The site on this DUF5615 domain-containing protein poses a mixed chemical problem: a binder must cover an alanine-rich helix and exposed aromatic rings while accommodating charged and polar groups in the neighbouring loops. The starting point was a helical minibinder of 73 residues.

Target sequence: MRWLLDEMLPPATAAELRNLGHDATTVVETGLGGSDDAAVYEAAREHGRVIVTEDFADYAALAAHSQAADEQPATIVFVRKQCHPRGSALGPALARQLHTWAVDNAVPYPGVHWP

Starting binder: SLFMAILNLVLARIDSPEHERKLKRIAAKYMRKHARLKKKKGKLTDDDEDDIHEEMWHQMSAVLKDYRAKAAQ

Structure prediction before any mutation:
């Protein structure tokens, strides 16, 4: 699966997803570090990447706006760091959650998901 | 509101008055639950907000799963 990880997520998550065979990148690696959510959302929609974020409210609103404009929304997966180990184990644990979800959702519908 | 944003996204993916009605009732249920909890506690934490939205999503996901199963017949 092709992923775009929000800059608040551990870089190790993208690295581990790549080890698991995914095309994963981060907002920072795409040169969008510090960009607003609309710019990140639009880049993901244009390049067919699934966004991973903790800021579900803002991204869900952007997806709903795309739908209202008769455009296909980006696919968004919401994650919660509190559901995972702290410290250096967080990145790999999150990657395993996303990998398991992707196996079960190989062609996810556009819009919002909660793994 | 995030409740309405999620509802609108999900309604666009289905063509079934039965499932539409169920999804609308779920959104209305959790909007009322949110308002009652906010009134009781004064201010909700980010965790409180996330818990309510996650619970609503699980309820809506069951309706979507049923819709997809019937559409595949």
């Amino acid at each position: 699966m092709r992923w775009l990880l929000d800059e608040m997520l551990p870089p190790a998550t993208a690295a581990e997803l790549r080890n698991l065979g995914h095309d994963a990148t981060t907002v920072v690696e795409t040169g969008l570090g510090g960009s607003d959510d609309a710019a990140v959302y639009e880049a993901a929609r244009e390049h067919g990447r699934v966004i991973v974020t903790e800021d579900f409210a803002d991204y869900a609103a952007l997806a709903a706006h795309s739908q209202a404009a008769d455009e296909q929304p980006a696919t968004i997966v919401f994650v919660r760091k509190q559901c995972h180990p702290r410290g250096s184990a967080l990145g790999p644990a999150l990657a395993r959650q996303l990998h398991t979800w992707a196996v079960d959702n190989a062609v996810p519908y556009p819009g919002v998901h909660w793994p | 509101s995030l409740f309405m944003a999620i509802l609108n996204l999900v309604l666009a993916r289905i063509d079934s008055p039965e499932h539409e009605r169920k999804l609308k009732r779920i959104a209305a249920k959790y909007m009322r639950k949110h308002a009652r909890l906010k009134k009781k506690k004064g201010k909700l934490t980010d965790d409180d907000e996330d818990d309510i939205h996650e619970e609503m999503w699980h309820q809506m996901s069951a309706v979507l799963k049923d819709y997809r199963a019937k559409a595949a017949q």

All structures and binding outcomes here were computed, not measured. Edits always refer to the binder, and the parent sequence is the best design at that point.

## Mutant 1

The edits p.Ile6Lys, p.Arg13Glu and p.Glu54Phe came together. On the target, Ile6 had touched Phe56, Arg13 had touched Tyr109 and Pro110, and Glu54 had formed a salt bridge to Arg80 and a hydrogen bond to Trp114. The predicted effect was negative. No reliable pose emerged, so the cause stayed unclear.

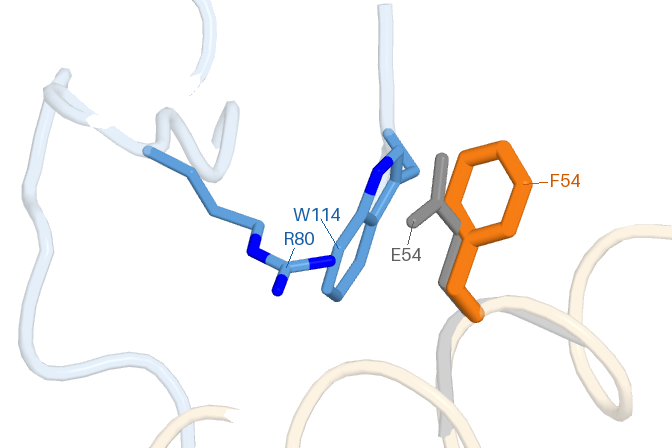
Edit p.Glu54Phe laid onto the parent's pose, with the old side chain gray, the new one orange, and target Arg80 and Trp114 blue. The close-ups each come from a single predicted structure, whose polar contacts are dashed; the text counts only contacts that most of the models share.

## Mutant 2

Here p.Ile6Met, p.Asp51Glu and p.Arg68Ser changed residues that contacted target Phe56, Arg80 and Tyr109, respectively. The mutant scored below the parent sequence. It could not be placed with confidence, and no single edit could be blamed.

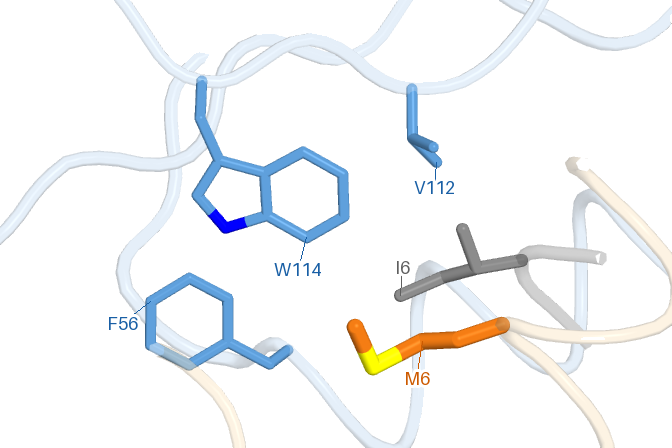
Edit p.Ile6Met with target Phe56, Val112 and Trp114.

## Mutant 3

The edit p.Asp47Ser replaced an aspartate that grazed target Arg80 and Gln82. Predicted binding was about the same, and the edit was not kept. Serine hydrogen-bonded to Arg80, perhaps exchanging one modest polar interaction for another.

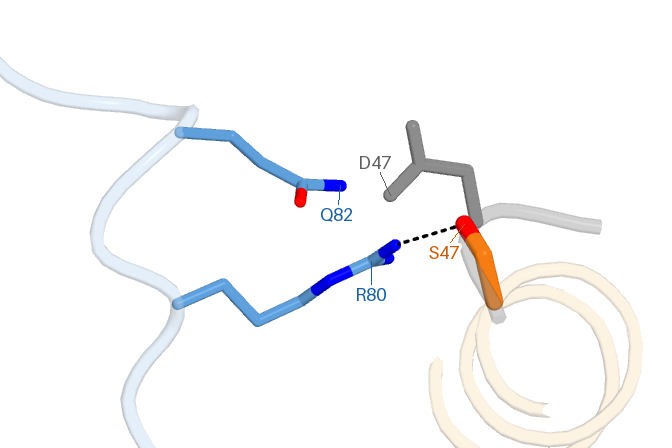
Edit p.Asp47Ser beside target Arg80 and Gln82.

## Mutant 4

This mutant combined p.Ala5Tyr, p.Asp50Glu and p.Glu54Ile. Ala5 had brushed target Ala64 and Asp50 target Arg80, while Glu54 bonded to target Arg80 and Trp114. The combination was expected to hurt and gave no dependable pose. Losing the carboxylate at position 54 was one possible cause.

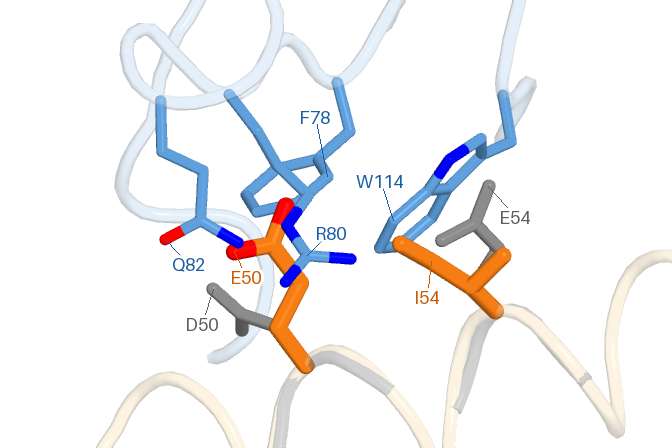
Edits p.Glu54Ile and p.Asp50Glu laid onto the parent's pose, near target Phe78, Arg80, Gln82 and Trp114.

## Mutant 5

The edits were p.Leu2Met, p.Asp47Arg and p.Asp51Glu. Leu2 had rested on target Phe56 and Ala57, Asp47 had skimmed target Arg80 and Gln82, and Asp51 had paired with that arginine. The mutant scored below the parent sequence. Repulsion between the new arginine and target Arg80 was plausible, but no trustworthy pose was available to support it.

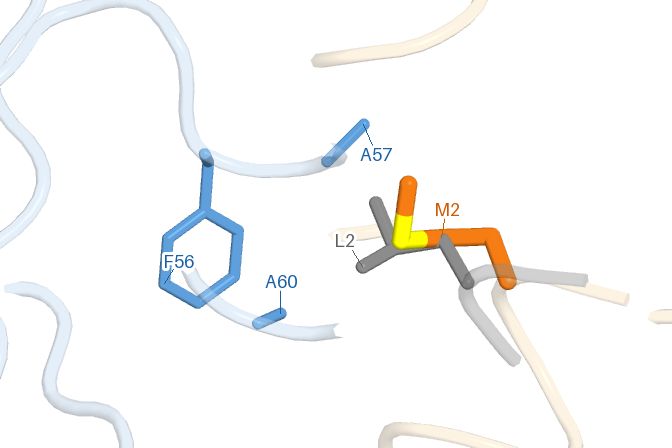
Edit p.Leu2Met laid onto the parent's pose, with target Phe56, Ala57 and Ala60.

## Mutant 6

On its own, p.Arg13Lys altered the residue lying against target Tyr109 and Pro110. The predicted effect was negative, and the binder's placement became uncertain. Positive charge alone apparently did not reproduce what arginine offered.

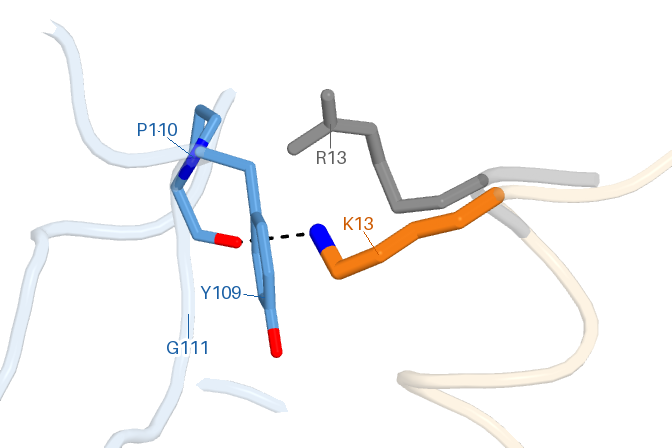
Edit p.Arg13Lys near target Tyr109, Pro110 and Gly111.

## Mutant 7

This mutant carried p.Arg13Gln, p.Trp57Tyr and p.Ser61Gln. Arg13 had touched target Tyr109 and Pro110, Trp57 had covered target Tyr109, Val112, His113 and Trp114, and Ser61 had lacked a lasting partner. It scored far above the starting design and became the parent sequence.

Gln13 still touched target Tyr109, to which Gln61 now hydrogen-bonded. Tyr57 lay against target His113 and Trp114 and hydrogen-bonded to the histidine. Elsewhere, binder Ile6 reached target Trp114 and binder Asp47 formed a salt bridge to target Arg80. Satisfying the loop's polar groups probably helped, though no edit could be credited alone.

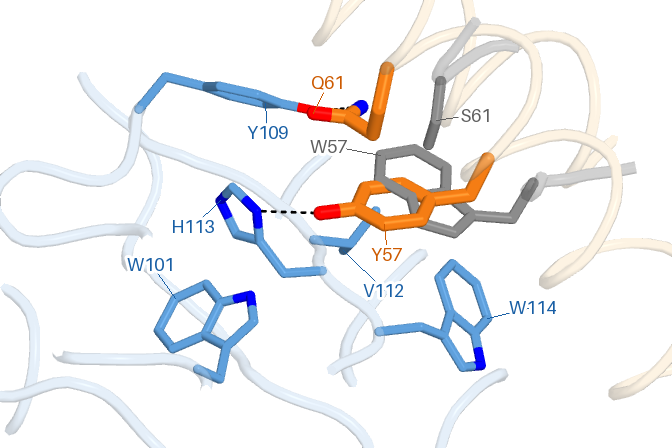
Edits p.Trp57Tyr and p.Ser61Gln with target Tyr109, Val112, His113 and Trp114.

## Mutant 8

The edit p.Leu2Phe enlarged a side chain resting on target Phe56 and Ala57. Its predicted effect was strongly negative. The ring kept both partners and added target Ala60, so the contacts did not explain the drop.

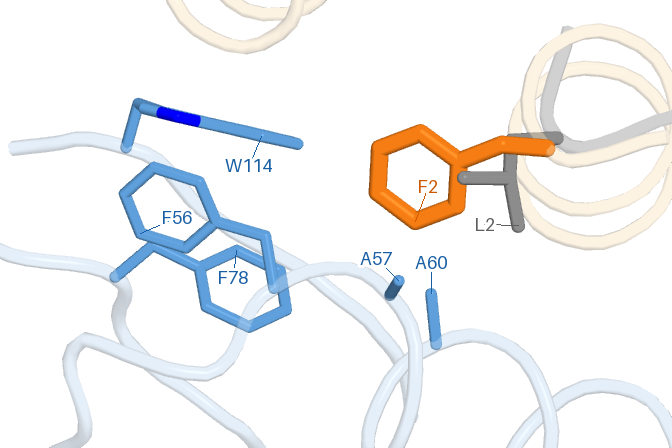
Edit p.Leu2Phe with target Phe56, Ala57, Ala60, Phe78 and Trp114.

## Mutant 9

With p.His53Gln, the binder gave up a histidine seated against target Phe56 and Trp114. The mutant scored far below the parent sequence. Glutamine only grazed those residues, suggesting that a flat ring suited their aromatic surfaces better than a flexible amide.

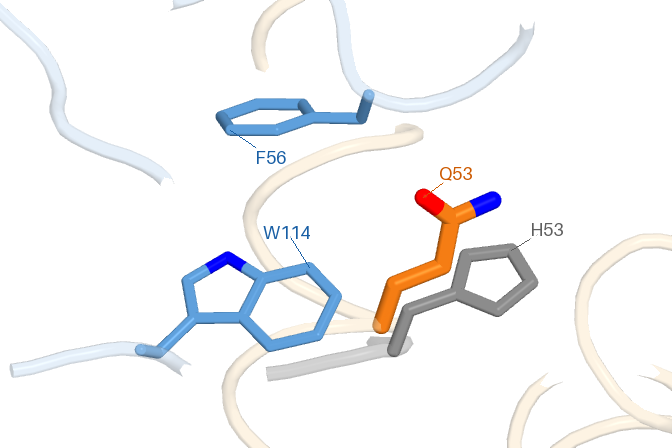
Edit p.His53Gln beside target Phe56 and Trp114.

## Mutant 10

Together, p.Asp47Gly, p.Asp51Ser and p.Glu54Val replaced the acids that formed salt bridges with target Arg80. This was expected to hurt badly. Gly47 hardly reached the arginine, Ser51 hydrogen-bonded to it, and Val54 kept only its contact with target Trp114. Lost charge pairing was the likely cause, although each acid's share was unknown.

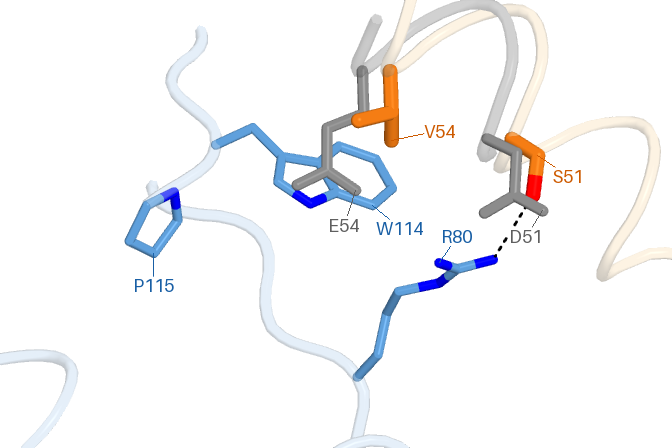
Edits p.Glu54Val and p.Asp51Ser with target Arg80, Trp114 and Pro115.

## Mutant 11

The edit p.Val10Met lengthened a residue in faint contact with target Tyr109. The predicted effect was large and negative. Methionine was just as peripheral, and binder Asp47 lost a hydrogen bond to target Gln82, but neither observation clearly accounted for so large a change.

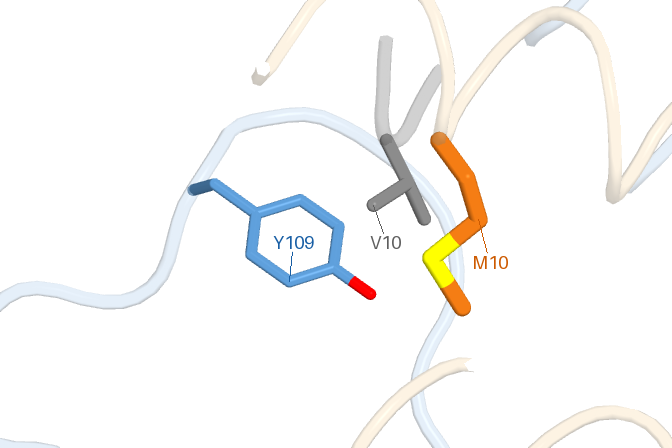
Edit p.Val10Met near target Tyr109.

## Mutant 12

In p.Asp50Phe, a ring replaced an aspartate that only skimmed target Phe56, Arg80 and Trp114. The mutant scored above the parent sequence and took its place. Phe50 packed against all of these and target Phe78, while binder His58 gained a hydrogen bond to the backbone of target Trp114. The larger side chain probably filled space that aspartate had left open.

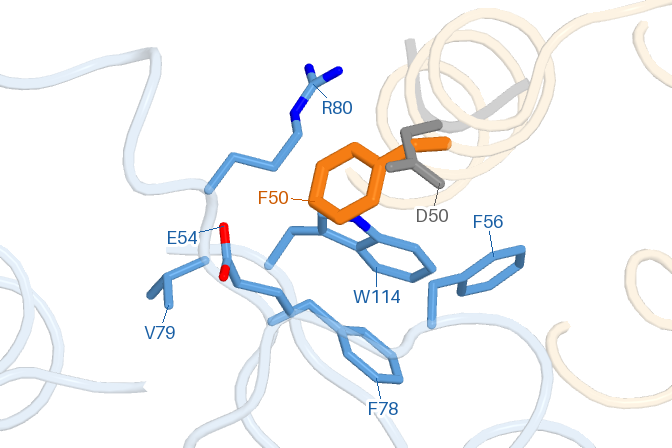
Edit p.Asp50Phe among target Phe56, Phe78, Arg80 and Trp114.

## Mutant 13

The edit p.Tyr57Ser shortened the residue that hydrogen-bonded to target His113 and lay against both it and Trp114. It was expected to hurt. Serine retained only the Trp114 contact, presumably because its hydroxyl could not reach the histidine.

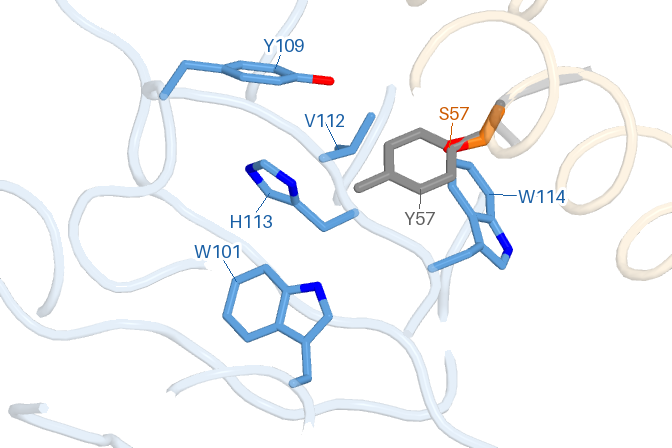
Edit p.Tyr57Ser with target Tyr109, Val112, His113 and Trp114.

## Mutant 14

Here p.Val10Leu and p.Glu49Asp accompanied p.Tyr57Trp. Val10 had brushed target Tyr109, Glu49 had brushed target Phe56, and Tyr57 had engaged target His113 and Trp114. The mutant scored below the parent sequence.

Leu10 and Asp49 packed more closely on their partners, and Trp57 hydrogen-bonded to target Tyr109 and the Val112 backbone. However, the hydrogen bonds to target His113 and the Trp114 backbone disappeared, which may have outweighed those gains.

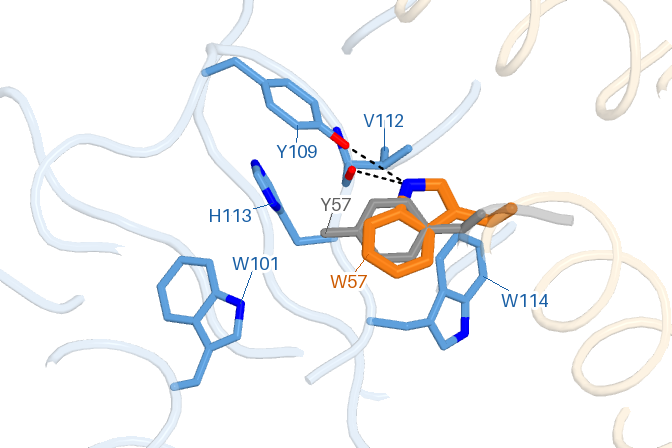
Edit p.Tyr57Trp with target Tyr109, Val112, His113 and Trp114.

## Mutant 15

The edit p.Leu2Phe recurred, with Leu2 now touching target Phe56 and Ala60. The predicted effect was positive, and this became the parent sequence. Phe2 covered target Phe56, Ala57, Ala60 and Ala61, binder Ile6 reached target Val112, and binder His58 bonded to the backbone of target Pro115. Only Phe50 distinguished this design from mutant 8, so it may have seated the binder in a way that accommodated the ring at position 2.

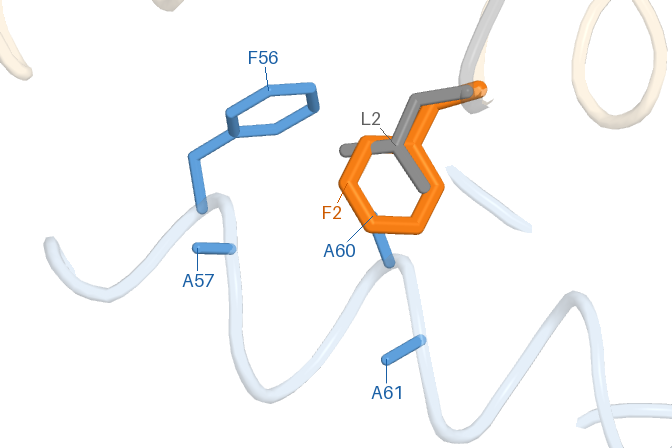
Edit p.Leu2Phe with target Phe56, Ala57, Ala60 and Ala61.

## Mutant 16

The edit p.Arg68Lys changed a residue that scarcely reached target Tyr109. The mutant scored about level with the parent sequence, which was retained. Lysine found no stable partner, consistent with a position at the margin of the interface.

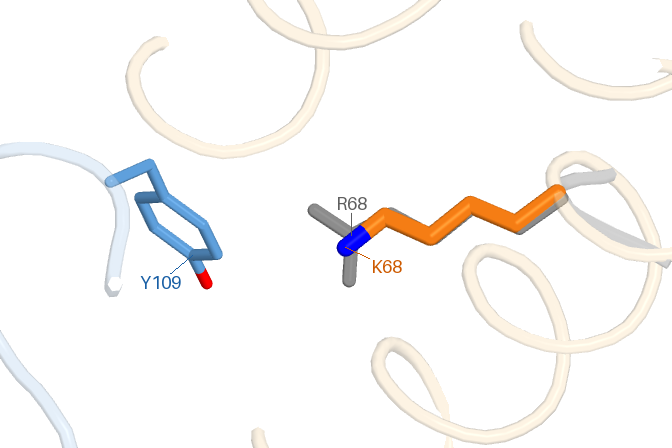
Edit p.Arg68Lys with target Tyr109.

## Mutant 17

This mutant joined p.Phe2Leu, p.Phe50Leu and p.Tyr57Phe. Phe2 had covered target Phe56 and nearby alanines, Phe50 had met target Phe56, Phe78, Arg80 and Trp114, and Tyr57 had bonded to target His113. The predicted effect was strongly negative.

Leu2 missed target Ala60 and Ala61, Leu50 missed target Phe78 and Trp114, and Phe57 touched the histidine without a hydrogen bond. Any of these losses could have contributed.

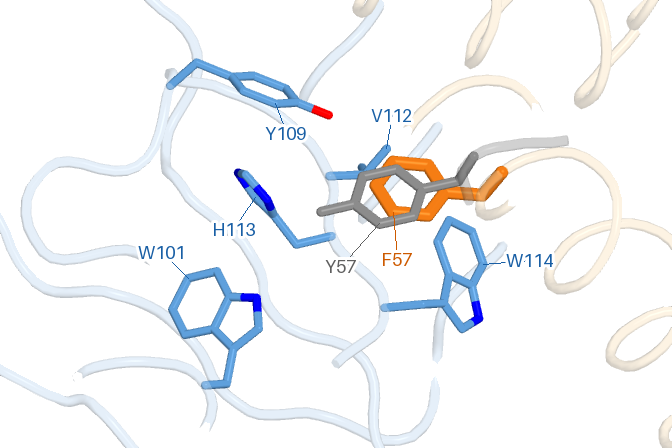
Edit p.Tyr57Phe near target Val112, His113 and Trp114.

## Mutant 18

The edits were p.Ala5Phe, p.Leu9Ala and p.Phe50Glu. Ala5 had touched target Ala64, Leu9 target Gln67 and Gly111, and Phe50 target Arg80 and the surrounding rings. The predicted effect was roughly neutral, so the parent sequence stayed.

Phe5 spread over target Ala63, Ala64, Gln67, Pro73, Gly111 and Val112, perhaps standing in for Leu9, while Ala9 touched target Tyr109. Glu50 lost target Phe78 but formed a salt bridge to Arg80 and a hydrogen bond to Trp114. Gains and losses may have cancelled.

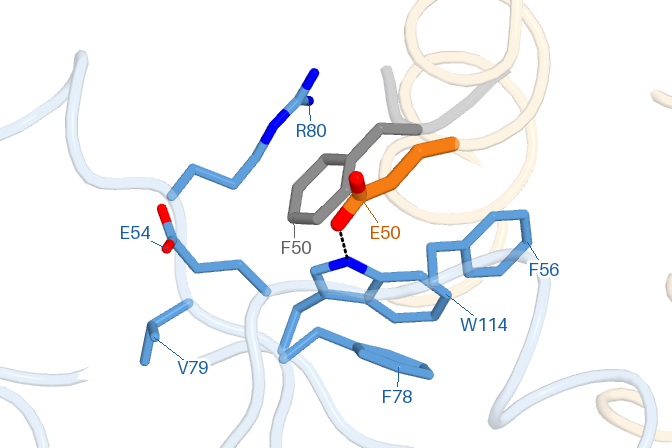
Edit p.Phe50Glu among target Phe56, Phe78, Arg80 and Trp114.

## Mutant 19

The edit p.Ala5Gln extended a side chain resting on target Ala64. It was expected to make little difference and was not carried forward. Glutamine kept that contact and hydrogen-bonded to the backbone of target Ala60, a gain possibly offset by binder Ile6 losing target Val112.

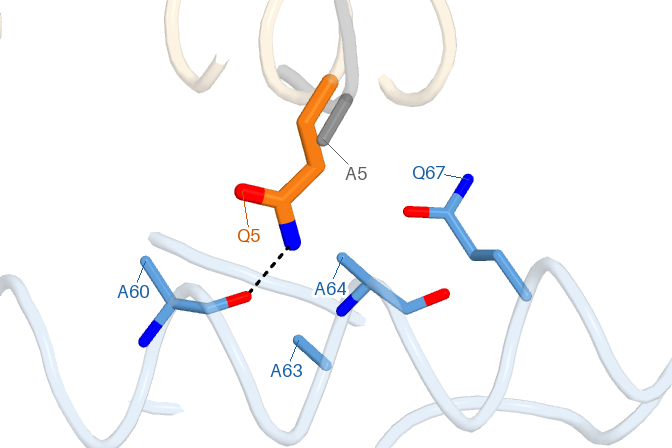
Edit p.Ala5Gln with target Ala60, Ala63, Ala64 and Gln67.

## What the predictions favor

Mutant 15 was the best design and scored far above the start in predicted binding. It carried p.Leu2Phe, p.Arg13Gln, p.Asp50Phe, p.Trp57Tyr and p.Ser61Gln.

Final binder: SFFMAILNLVLAQIDSPEHERKLKRIAAKYMRKHARLKKKKGKLTDDDEFDIHEEMYHQMQAVLKDYRAKAAQ

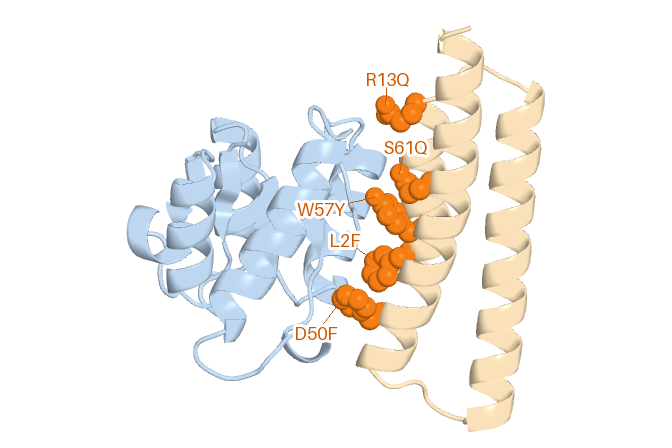
The final complex, with the target pale blue, the binder pale orange and side chains that differ from the start as orange spheres.

On the binder's third helix, the predictions favored rings at Phe50 and His53 against target Phe56 and Trp114, with the acids Asp47, Asp51 and Glu54 around target Arg80. They also favored Tyr57, whose ring and hydroxyl suited target His113, in a design where Gln13 and Gln61 met target Tyr109. On the first helix, Ile6 and Leu9 supplied nonpolar packing, and Phe2 suited the target's alanine-rich helix, though it improved on leucine only after Phe50 was introduced.

Binder positions 5 and 68 tolerated some change. The predictions argued against removing the acids together, replacing His53 with glutamine, shortening Tyr57 to serine or placing methionine at position 10.